The target is a bacterial type III restriction enzyme, possibly just one domain of it: MDGFEQRVIALIANLDNVKFWHRNLERGKGFYINGFINHYPDFIVVLNTGHILLIETKGDHLDGSDSEKKILLGQTWANKAGDKYRYYMVFDQKHVDNAYTLPDLLNQIKQFSV

The starting binder is an antibody Fv: VH: EVQLVESGGGLVQPGGSLRLSCAASGFTFSDRFMSWVRQAPGKGLEWVSVIDSDGDSYYADSVKGRFTISRHNSKNTLYLQMNSLRAEDTAVYYCARGVLSFSVWGQGTTVTVSS VL: DIVMTQSPSFLSASVGDRVTITCRASQGINNKLAWYQQKPGKAPKLLIYAANTLQSGVPSRFSGSGSGTEFTLTISSLQPEDFATYYCQQNYDFPGLTFGQGTKLEIK

A model of the two together, with the target as the first chain:
């Protein structure tokens, strides 16, 4: 787990409305989204409201060509999975279309009502 | 510094064809989904088409079978081939970066379909 | 298609006013809503995505709220440069993206 991933989950874990979280494993028992690519989000976060958040963390240096595809795939899956599911991609400081900076993601998560 | 510049609009008769171009600069064009969004005179916005980084394309029902979106990545250029044009295709056509929301827009090119 | 209905269609307000614009979706769209500003003869400008997340470079007097079917755009203290037409847009349904019909905000 790199420093950015650790910072993301540390801040999310401190939110009042987070019930628990788990690191998603790519091998064996890991959850993945299949389509025209297989996508393993980094974290699974369960809120007190029962919402299940799939979180993909990206370093600001990441390959830009796969980010939009992953966002579209993750969002499409979450919409079909049900109203309790959400997909988020988060960057440290880089503003990427349809993704979140870390502060913006924290604000999004806080908006889920009690 | 990010720019999108459309060209190729004009006056065309119903049933005619027109090809729009969009020149992109200031970002890695080949990495991004690119869209066309149009606006009829005095009307709201309508999404038309999107092409992904690999060249896979999607269309609004109103243009399927008549319009073809394409891209030339080494030229940083997006295209819209419009065939079998109808009066209701009259609009300003915007080139836009993105697929779900559109953070960068060109200034538009006007297409008028009239006898 | 998911129909996006804005209200009001037309709004007259003074500089300094707090204004709100409403957007209603014909079905639940979670937070998959964006707001755009468009001035005459210009391209739209993205203001807000994901219902309440401010686009980089957009003044903090703009804010968004809502989820499900009802959404609002709020301008806390109207400035002269804010007189424009505003559009909401859902991106819940792909490739079926749709925009609201627009709300024109004019100087009183």
């Amino acid at each position: 787990m790199d420093g950015f991933e650790q910072r993301v989950i540390a801040l999310i874990a401190n939110l009042d409305n987070v019930k628990f979280w788990h690191r998603n494993l790519e091998r064996g028992k890991g959850f993945y989204i299949n389509g025209f690519i297989n996508h393993y989000p980094d974290f699974i976060v369960v809120l007190n409201t029962g919402h299940i958040l799939l979180i993909e963390t990206k370093g600001d240096h990441l390959d830009g060509s796969d980010s939009e595809k992953k966002i579209l795939l993750g969002q499409t899956w979450a919409n079909k999975a049900g109203d309790k599911y959400r997909y988020y991609m988060v960057f440290d400081q880089k503003h990427v279309d349809n993704a979140y900076t870390l502060p913006d993601l924290l604000n999004q998560i806080k908006q889920f009502s009690v | 510094e990010v720019q999108l510049v459309e060209s190729g609009g004009g006056l065309v008769q119903p049933g005619g064809s027109l090809r729009l171009s969009c020149a992109a600069s200031g970002f890695t064009f080949s990495d991004r989904f690119m869209s066309w969004v149009r606006q009829a005179p005095g009307k709201g916005l309508e999404w038309v088409s999107v092409i992904d980084s690999d060249g896979d394309s999607y269309y609004a029902d109103s243009v399927k079978g008549r319009f073809t979106i394409s891209r030339h990545n080494s030229k940083n250029t997006l295209y819209l081939q419009m065939n079998s044009l109808r009066a209701e295709d009259t609009a300003v056509y915007y080139c836009a970066r993105g697929v779900l929301s559109f953070s960068v827009w060109g200034q538009g090119t006007t297409v008028t379909v009239s006898s | 298609d998911i129909v996006m209905t804005q209200s009001p269609s037309f709004l007259s307000a003074s500089v300094g006013d707090r204004v709100t614009i409403t957007c209603r979706a014909s079905q639940g769209i979670n937070n998959k809503l964006a707001w755009y500003q468009q001035k005459p003869g210009k391209a739209p400008k993205l203001l807000i995505y994901a219902a309440n997340t401010l686009q980089s470079g957009v003044p903090s007097r703009f804010s968004g709220s809502g989820s499900g079917t009802e959404f609002t755009l709020t301008i806390s203290s109207l400035q002269p440069e804010d007189f424009a037409t505003y559009y909401c847009q859902q991106n819940y349904d792909f490739p079926g993206l749709t925009f609201g019909q627009g709300t024109k905000l004019e100087i009183k």

H: and L: mark the antibody's heavy and light chains, each numbered sequentially, and residues without a prefix belong to the target. The heavy chain meets a helical stretch carrying Ser65, Glu68, Lys69 and Leu72, plus the loop residues Asp97 and Asn98. The light chain reaches Gln75, Asn79, Arg86, Tyr100 and Asp104. All structures and binding changes here are predictions, not measurements.

## Variant 1: H:Phe33 and H:Ser53

The mutations are H: phenylalanine 33 to serine and H: serine 53 to arginine. The phenylalanine lies against Glu68, Lys69 and Leu72, while the serine grazes Ser65 and Lys69. The predicted loss is large, and the model cannot place the antibody reliably. Losing the ring is a plausible cause, but neither mutation is isolated.

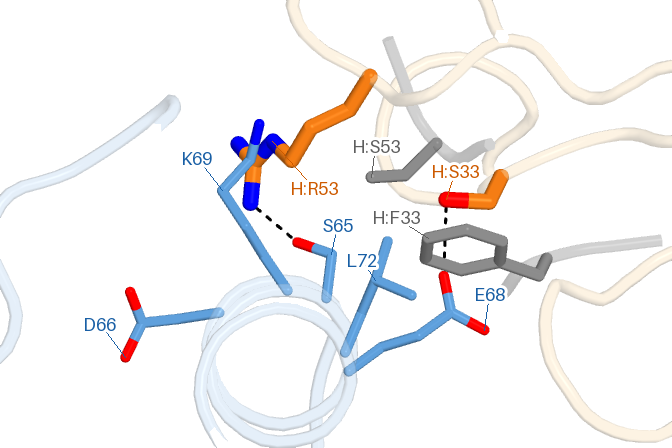
H:Phe33 to serine and H:Ser53 to arginine near Glu68, Lys69 and Leu72, with old side chains gray, new ones orange and target residues blue. Only one of the repeated predictions is pictured each time, with dashes for its possible hydrogen bonds; some don't hold up in repeat predictions, and the text doesn't count them.

## Variant 2: L:Tyr92

In CDR-L3, L: tyrosine 92 to leucine replaces a residue that rests on Asn79 and hydrogen-bonds to it through the backbone. The variant is expected to be a weaker binder. Leucine keeps both contacts, but neighboring L:Asn91 loses its backbone bond to Gln75, so the ring may help position the loop.

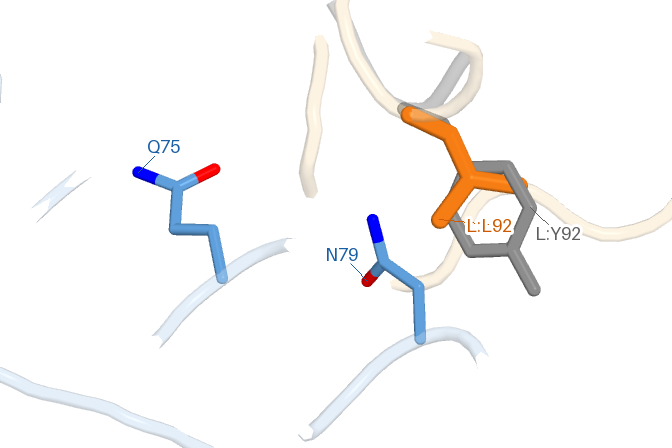
L:Tyr92 to leucine, with Gln75 and Asn79.

## Variant 3: H:Val99

H: valine 99 to aspartate changes a CDR-H3 residue in light contact with Glu68 and Leu72. This is computed to be unfavorable. The new carboxylate sits near that of Glu68, and the two probably repel.

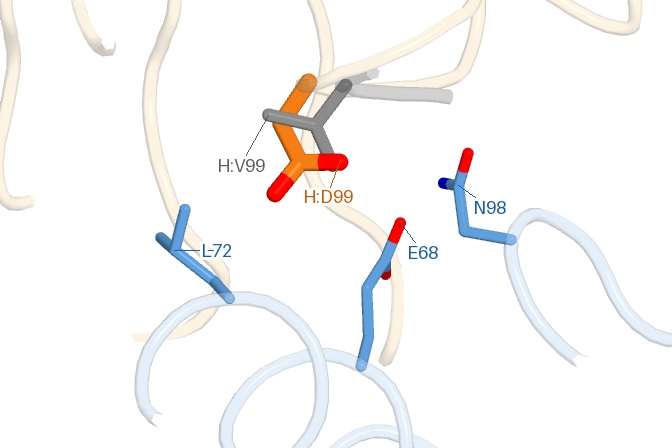
H:Val99 to aspartate, with Glu68, Leu72 and Asn98.

## Variant 4: H:Ser53

H: serine 53 to phenylalanine enlarges the CDR-H2 residue that skims Ser65 and Lys69. It scores below the working design. The ring presses against both, and H:Asp52 gains a salt bridge to Lys69, so the contacts do not explain the loss.

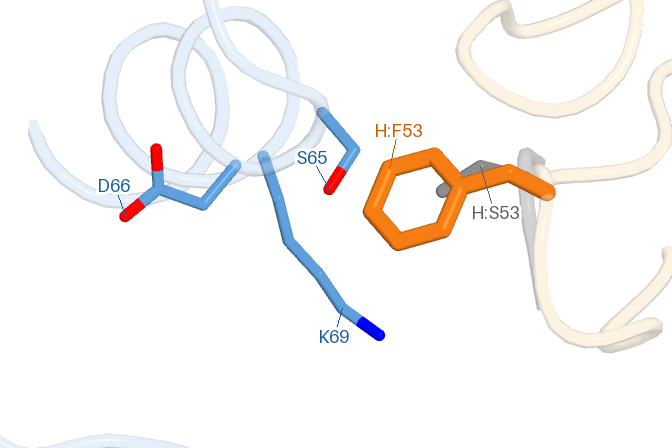
H:Ser53 to phenylalanine, with Ser65, Asp66 and Lys69.

## Variant 5: H:Arg32

H: arginine 32 to glycine removes a CDR-H1 side chain that forms salt bridges with Glu68 and Asp97. By the model, this variant is less likely to bind. Glycine hardly reaches Glu68, and L:Ser56 leaves His95. H:Arg97 picks up Glu68, but apparently cannot replace an arginine serving both acids.

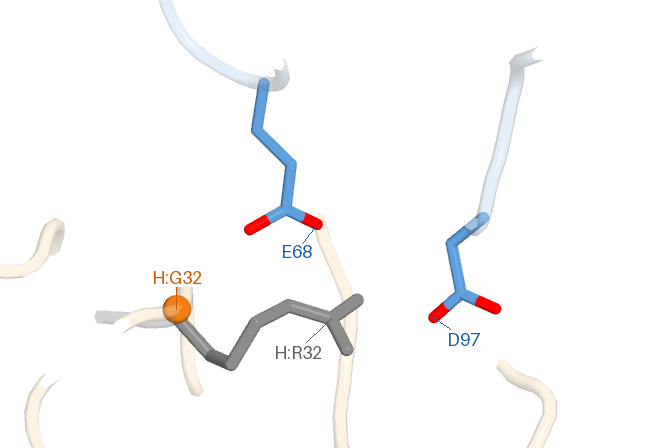
H:Arg32 to glycine, with Glu68 and Asp97.

## Variant 6: H:Asp31 and H:Leu100

H: aspartate 31 to threonine comes with H: leucine 100 to asparagine. The aspartate contacts Gly64 and Ser65, and the leucine lies on Asn98. The pair is expected to bind far more weakly. No dependable binding geometry emerges, so the cause is unclear, though losing leucine's nonpolar surface could matter.

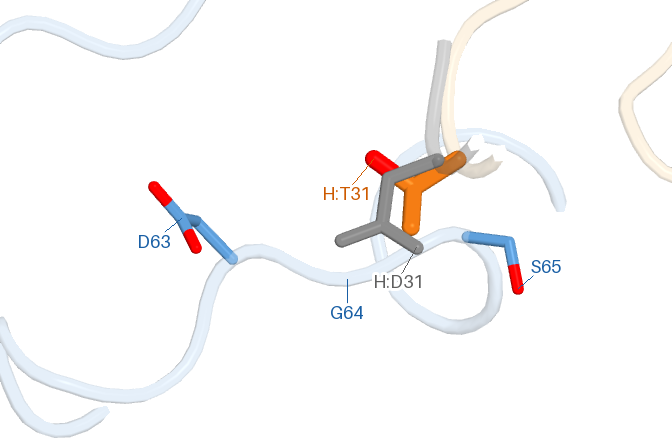
H:Asp31 to threonine, with Asp63, Gly64 and Ser65.

## Variant 7: H:Arg97 and L:Tyr49

H: arginine 97 to glycine removes a salt bridge partner of Asp97, and L: tyrosine 49 to histidine changes a framework residue hydrogen-bonded to the Ala99 backbone. Predicted binding is about the same. Glycine makes no lasting contact and histidine only brushes Ala99, suggesting that neither original interaction is essential.

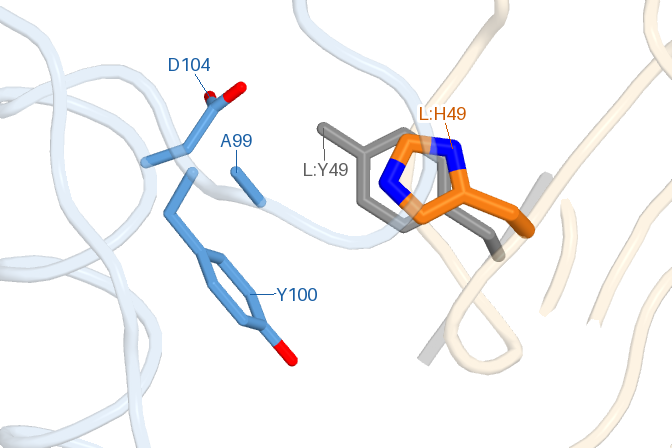
L:Tyr49 to histidine, with Ala99, Tyr100 and Asp104.

## Variant 8: L:Asn30

L: asparagine 30 to lysine lengthens a CDR-L1 residue that leans on Arg86. The result is a predicted gain, and this becomes the working design. Lysine hydrogen-bonds to the backbones of Ala78, Gly82 and Tyr85 and lies along Asp83 and Arg86, while L:Asn52 gains a bond to Gln111. Backbone carbonyls at the end of a helix suit an ammonium group, which probably outweighs repulsion from Arg86.

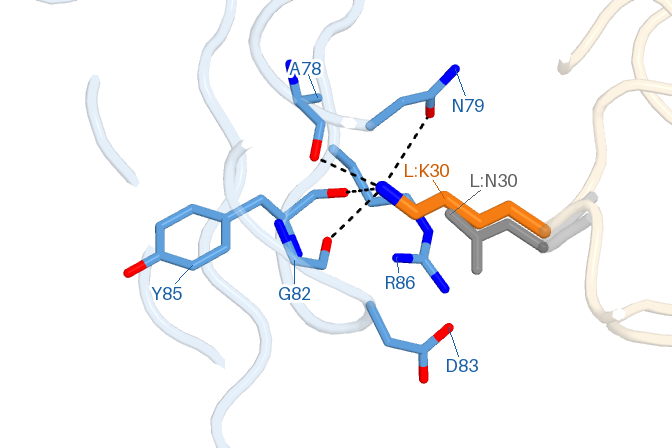
L:Asn30 to lysine, with Ala78, Gly82, Asp83, Tyr85 and Arg86.

## Variant 9: H:Ser53

H: serine 53 to leucine returns to the position at the fringe of Ser65 and Lys69. It scores level with the working design and is not kept. Leucine settles against Ser65, but as with phenylalanine, extra contact here seems to buy nothing.

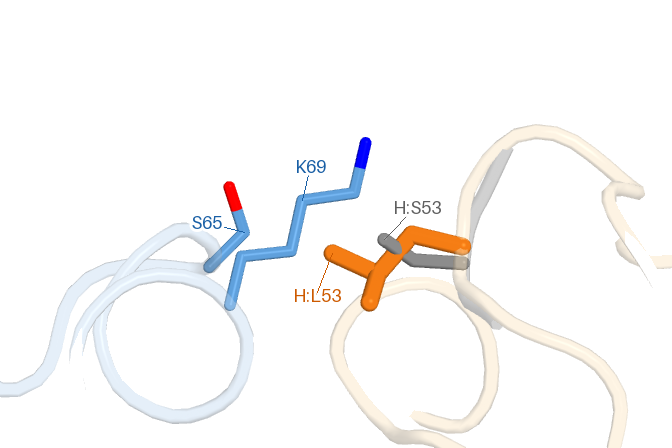
H:Ser53 to leucine, with Ser65 and Lys69.

## Variant 10: H:Arg32 and H:Gly98

H: arginine 32 to leucine replaces the partner of Glu68 and Asp97, and H: glycine 98 to threonine adds a side chain where Glu68 is only just within reach. Together they give a predicted loss. Leucine still touches Glu68, threonine hydrogen-bonds to Glu68 and Asn98, and further polar contacts appear elsewhere. Given variant 5, the missing arginine is the likelier cause.

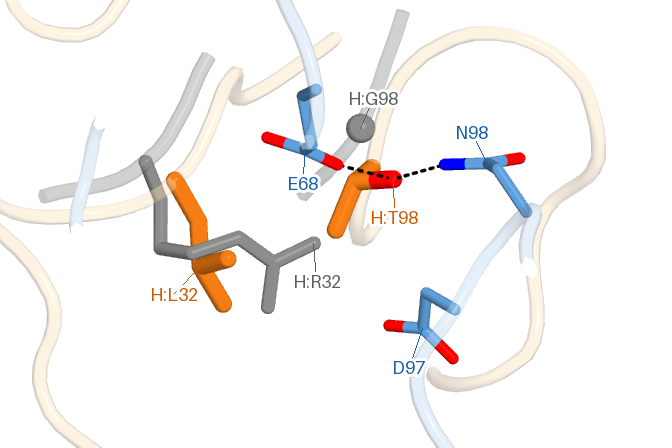
H:Arg32 to leucine and H:Gly98 to threonine, with Glu68, Asp97 and Asn98.

## Variant 11: H:Ser101 and L:Asn52

The mutations are H: serine 101 to threonine and, in CDR-L2, L: asparagine 52 to isoleucine. The old residues hydrogen-bond to Asn98 and Gln111, respectively. This variant is expected to be a stronger binder, and both mutations join the working design.

Threonine keeps the bond and also nestles against Asn98, while isoleucine covers Asn107, Gln108 and Gln111. Elsewhere, H:Leu100 reaches Gln75, L:Tyr49 meets Tyr100, and L:Asn31 bonds to Gln108. Closer packing is the likely benefit, since even polar side chains offer carbon surface, but the credit cannot be divided.

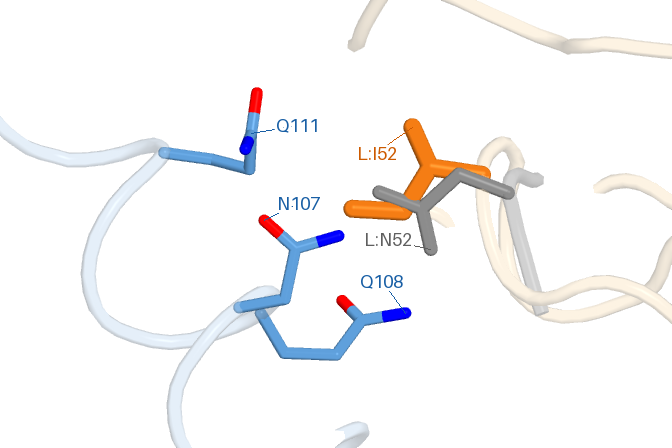
L:Asn52 to isoleucine, with Asn107, Gln108 and Gln111.

## Variant 12: H:Asp54 and L:Asn91

H: aspartate 54 to glutamate lengthens the salt bridge partner of Lys69, and L: asparagine 91 to methionine alters a residue whose backbone bonds to Gln75. The pair is computed to be roughly neutral. Both interactions survive, probably because glutamate keeps the charge and the other bond needs no particular side chain.

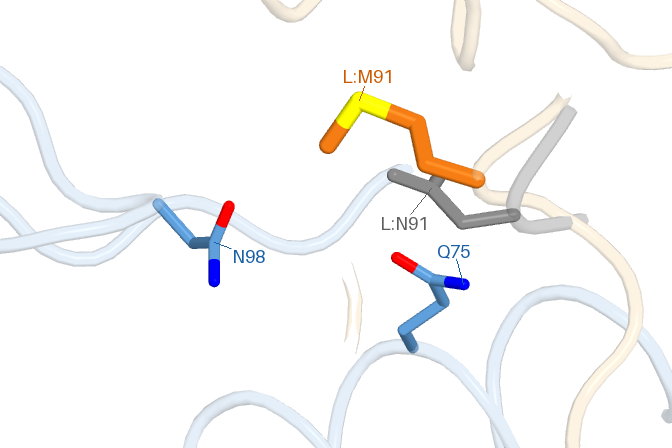
L:Asn91 to methionine, with Gln75 and Asn98.

## Variant 13: H:Asp31 and H:Asp54

H: aspartate 31 to histidine and H: aspartate 54 to tyrosine replace the residues touching Ser65 and Lys69, respectively. The variant scores far below the working design. Histidine makes a backbone-to-backbone bond with Ser65, tyrosine lies on Lys69 while H:Asp52 takes over the salt bridge, and L:Tyr49 loses Tyr100. Trading two acids for rings near a lysine may be costly, though either mutation could be responsible.

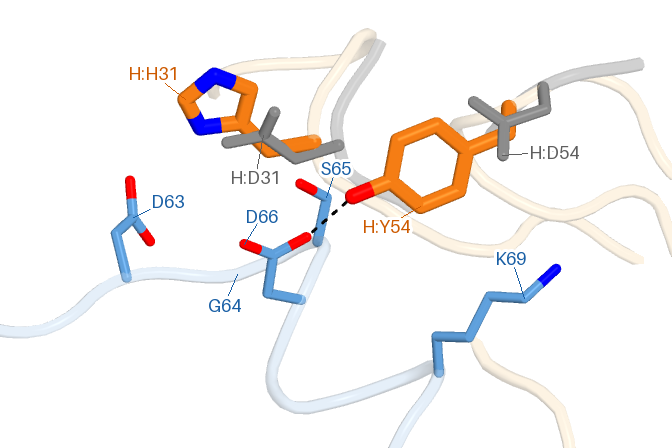
H:Asp31 to histidine and H:Asp54 to tyrosine, with Gly64, Ser65, Asp66 and Lys69.

## Variant 14: L:Lys30 and L:Tyr92

L: lysine 30 to arginine changes the residue bonded to Asn79 and the backbone around Gly82, while L: tyrosine 92 to phenylalanine trims the hydroxyl from another Asn79 contact. Predicted binding is essentially unchanged. Arginine keeps the bonds to the backbone, though not to Asn79, and phenylalanine keeps tyrosine's contacts. A positive donor and an aromatic ring appear to be enough.

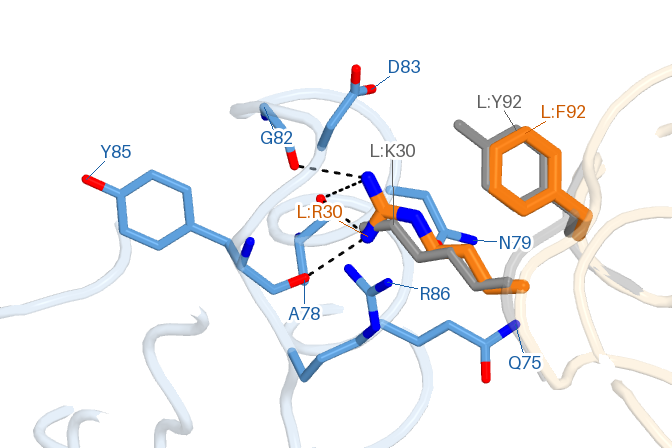
L:Lys30 to arginine and L:Tyr92 to phenylalanine, with Ala78, Asn79, Gly82, Tyr85 and Arg86.

## Variant 15: H:Ser53 and H:Ser103

H: serine 53 to arginine is paired with H: serine 103 to phenylalanine. The first serine skirts Ser65 and Lys69, and the second hydrogen-bonds to Asp97. The model finds this variant less likely to bind. Arginine bonds to the Ser65 backbone and phenylalanine rests on Asp97 and Asn98, but H:Leu100 and H:Thr101 lose packing contacts. The ring may displace CDR-H3, although the arginine could also contribute.

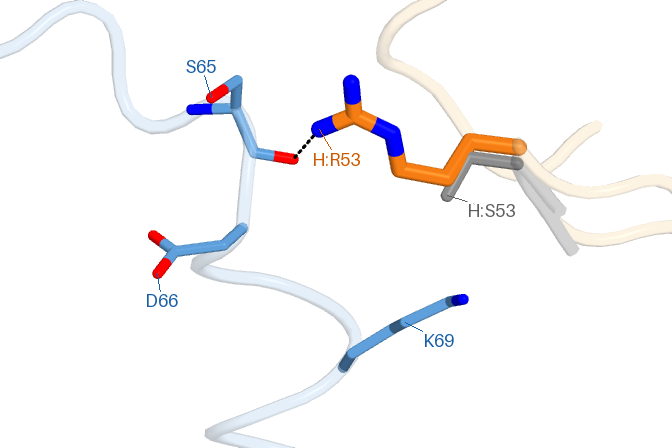
H:Ser53 to arginine, with Ser65, Asp66 and Lys69.

## Variant 16: H:Asp31 and L:Ser56

H: aspartate 31 to glutamine and L: serine 56 to asparagine change residues that touch Ser65 and His95, respectively. There is no clear predicted gain or loss. Both contacts persist, suggesting that these positions accept some other polar side chains.

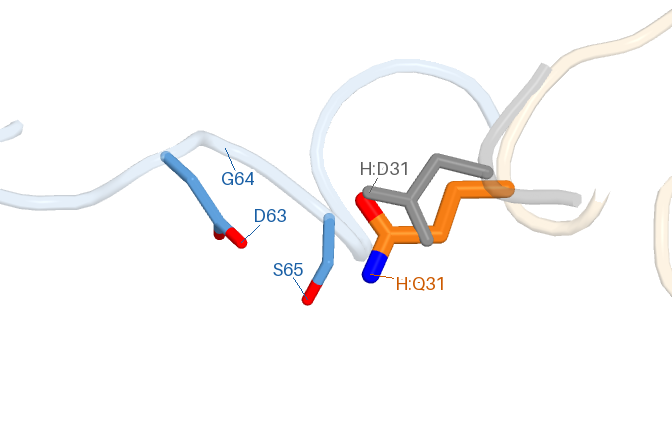
H:Asp31 to glutamine, with Asp63, Gly64 and Ser65.

## What the target wants

The best design is variant 11, which carries L:Lys30, L:Ile52 and H:Thr101 and is expected to be a much stronger binder than the start: VH: EVQLVESGGGLVQPGGSLRLSCAASGFTFSDRFMSWVRQAPGKGLEWVSVIDSDGDSYYADSVKGRFTISRHNSKNTLYLQMNSLRAEDTAVYYCARGVLTFSVWGQGTTVTVSS VL: DIVMTQSPSFLSASVGDRVTITCRASQGIKNKLAWYQQKPGKAPKLLIYAAITLQSGVPSRFSGSGSGTEFTLTISSLQPEDFATYYCQQNYDFPGLTFGQGTKLEIK

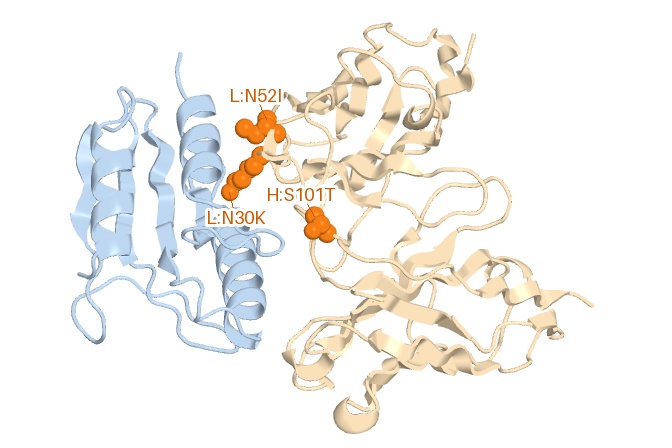
The final complex, with the target pale blue, the binder pale orange and the mutated side chains as orange spheres.

On the heavy chain, the predictions favor H:Arg32 between Glu68 and Asp97, and probably an acid at H:54 for Lys69. They also support keeping H:Phe33 and H:Leu100 against the helix around Leu72, with small hydroxyl side chains at H:101 and H:103 for Asn98 and Asp97, though these were only changed in pairs.

On the light chain, they favor lysine or arginine at L:30 for the backbone of Ala78, Gly82 and Tyr85, and an aromatic ring at L:92 over Asn79. Isoleucine at L:52, against Asn107, Gln108 and Gln111, is favored together with H:Thr101.

The predictions argue against an acid at H:99 beside Glu68, removing H:Arg32, or replacing H:Asp31 and H:Asp54 together with rings. Extra bulk at H:53 brings no predicted benefit, even when it adds contacts.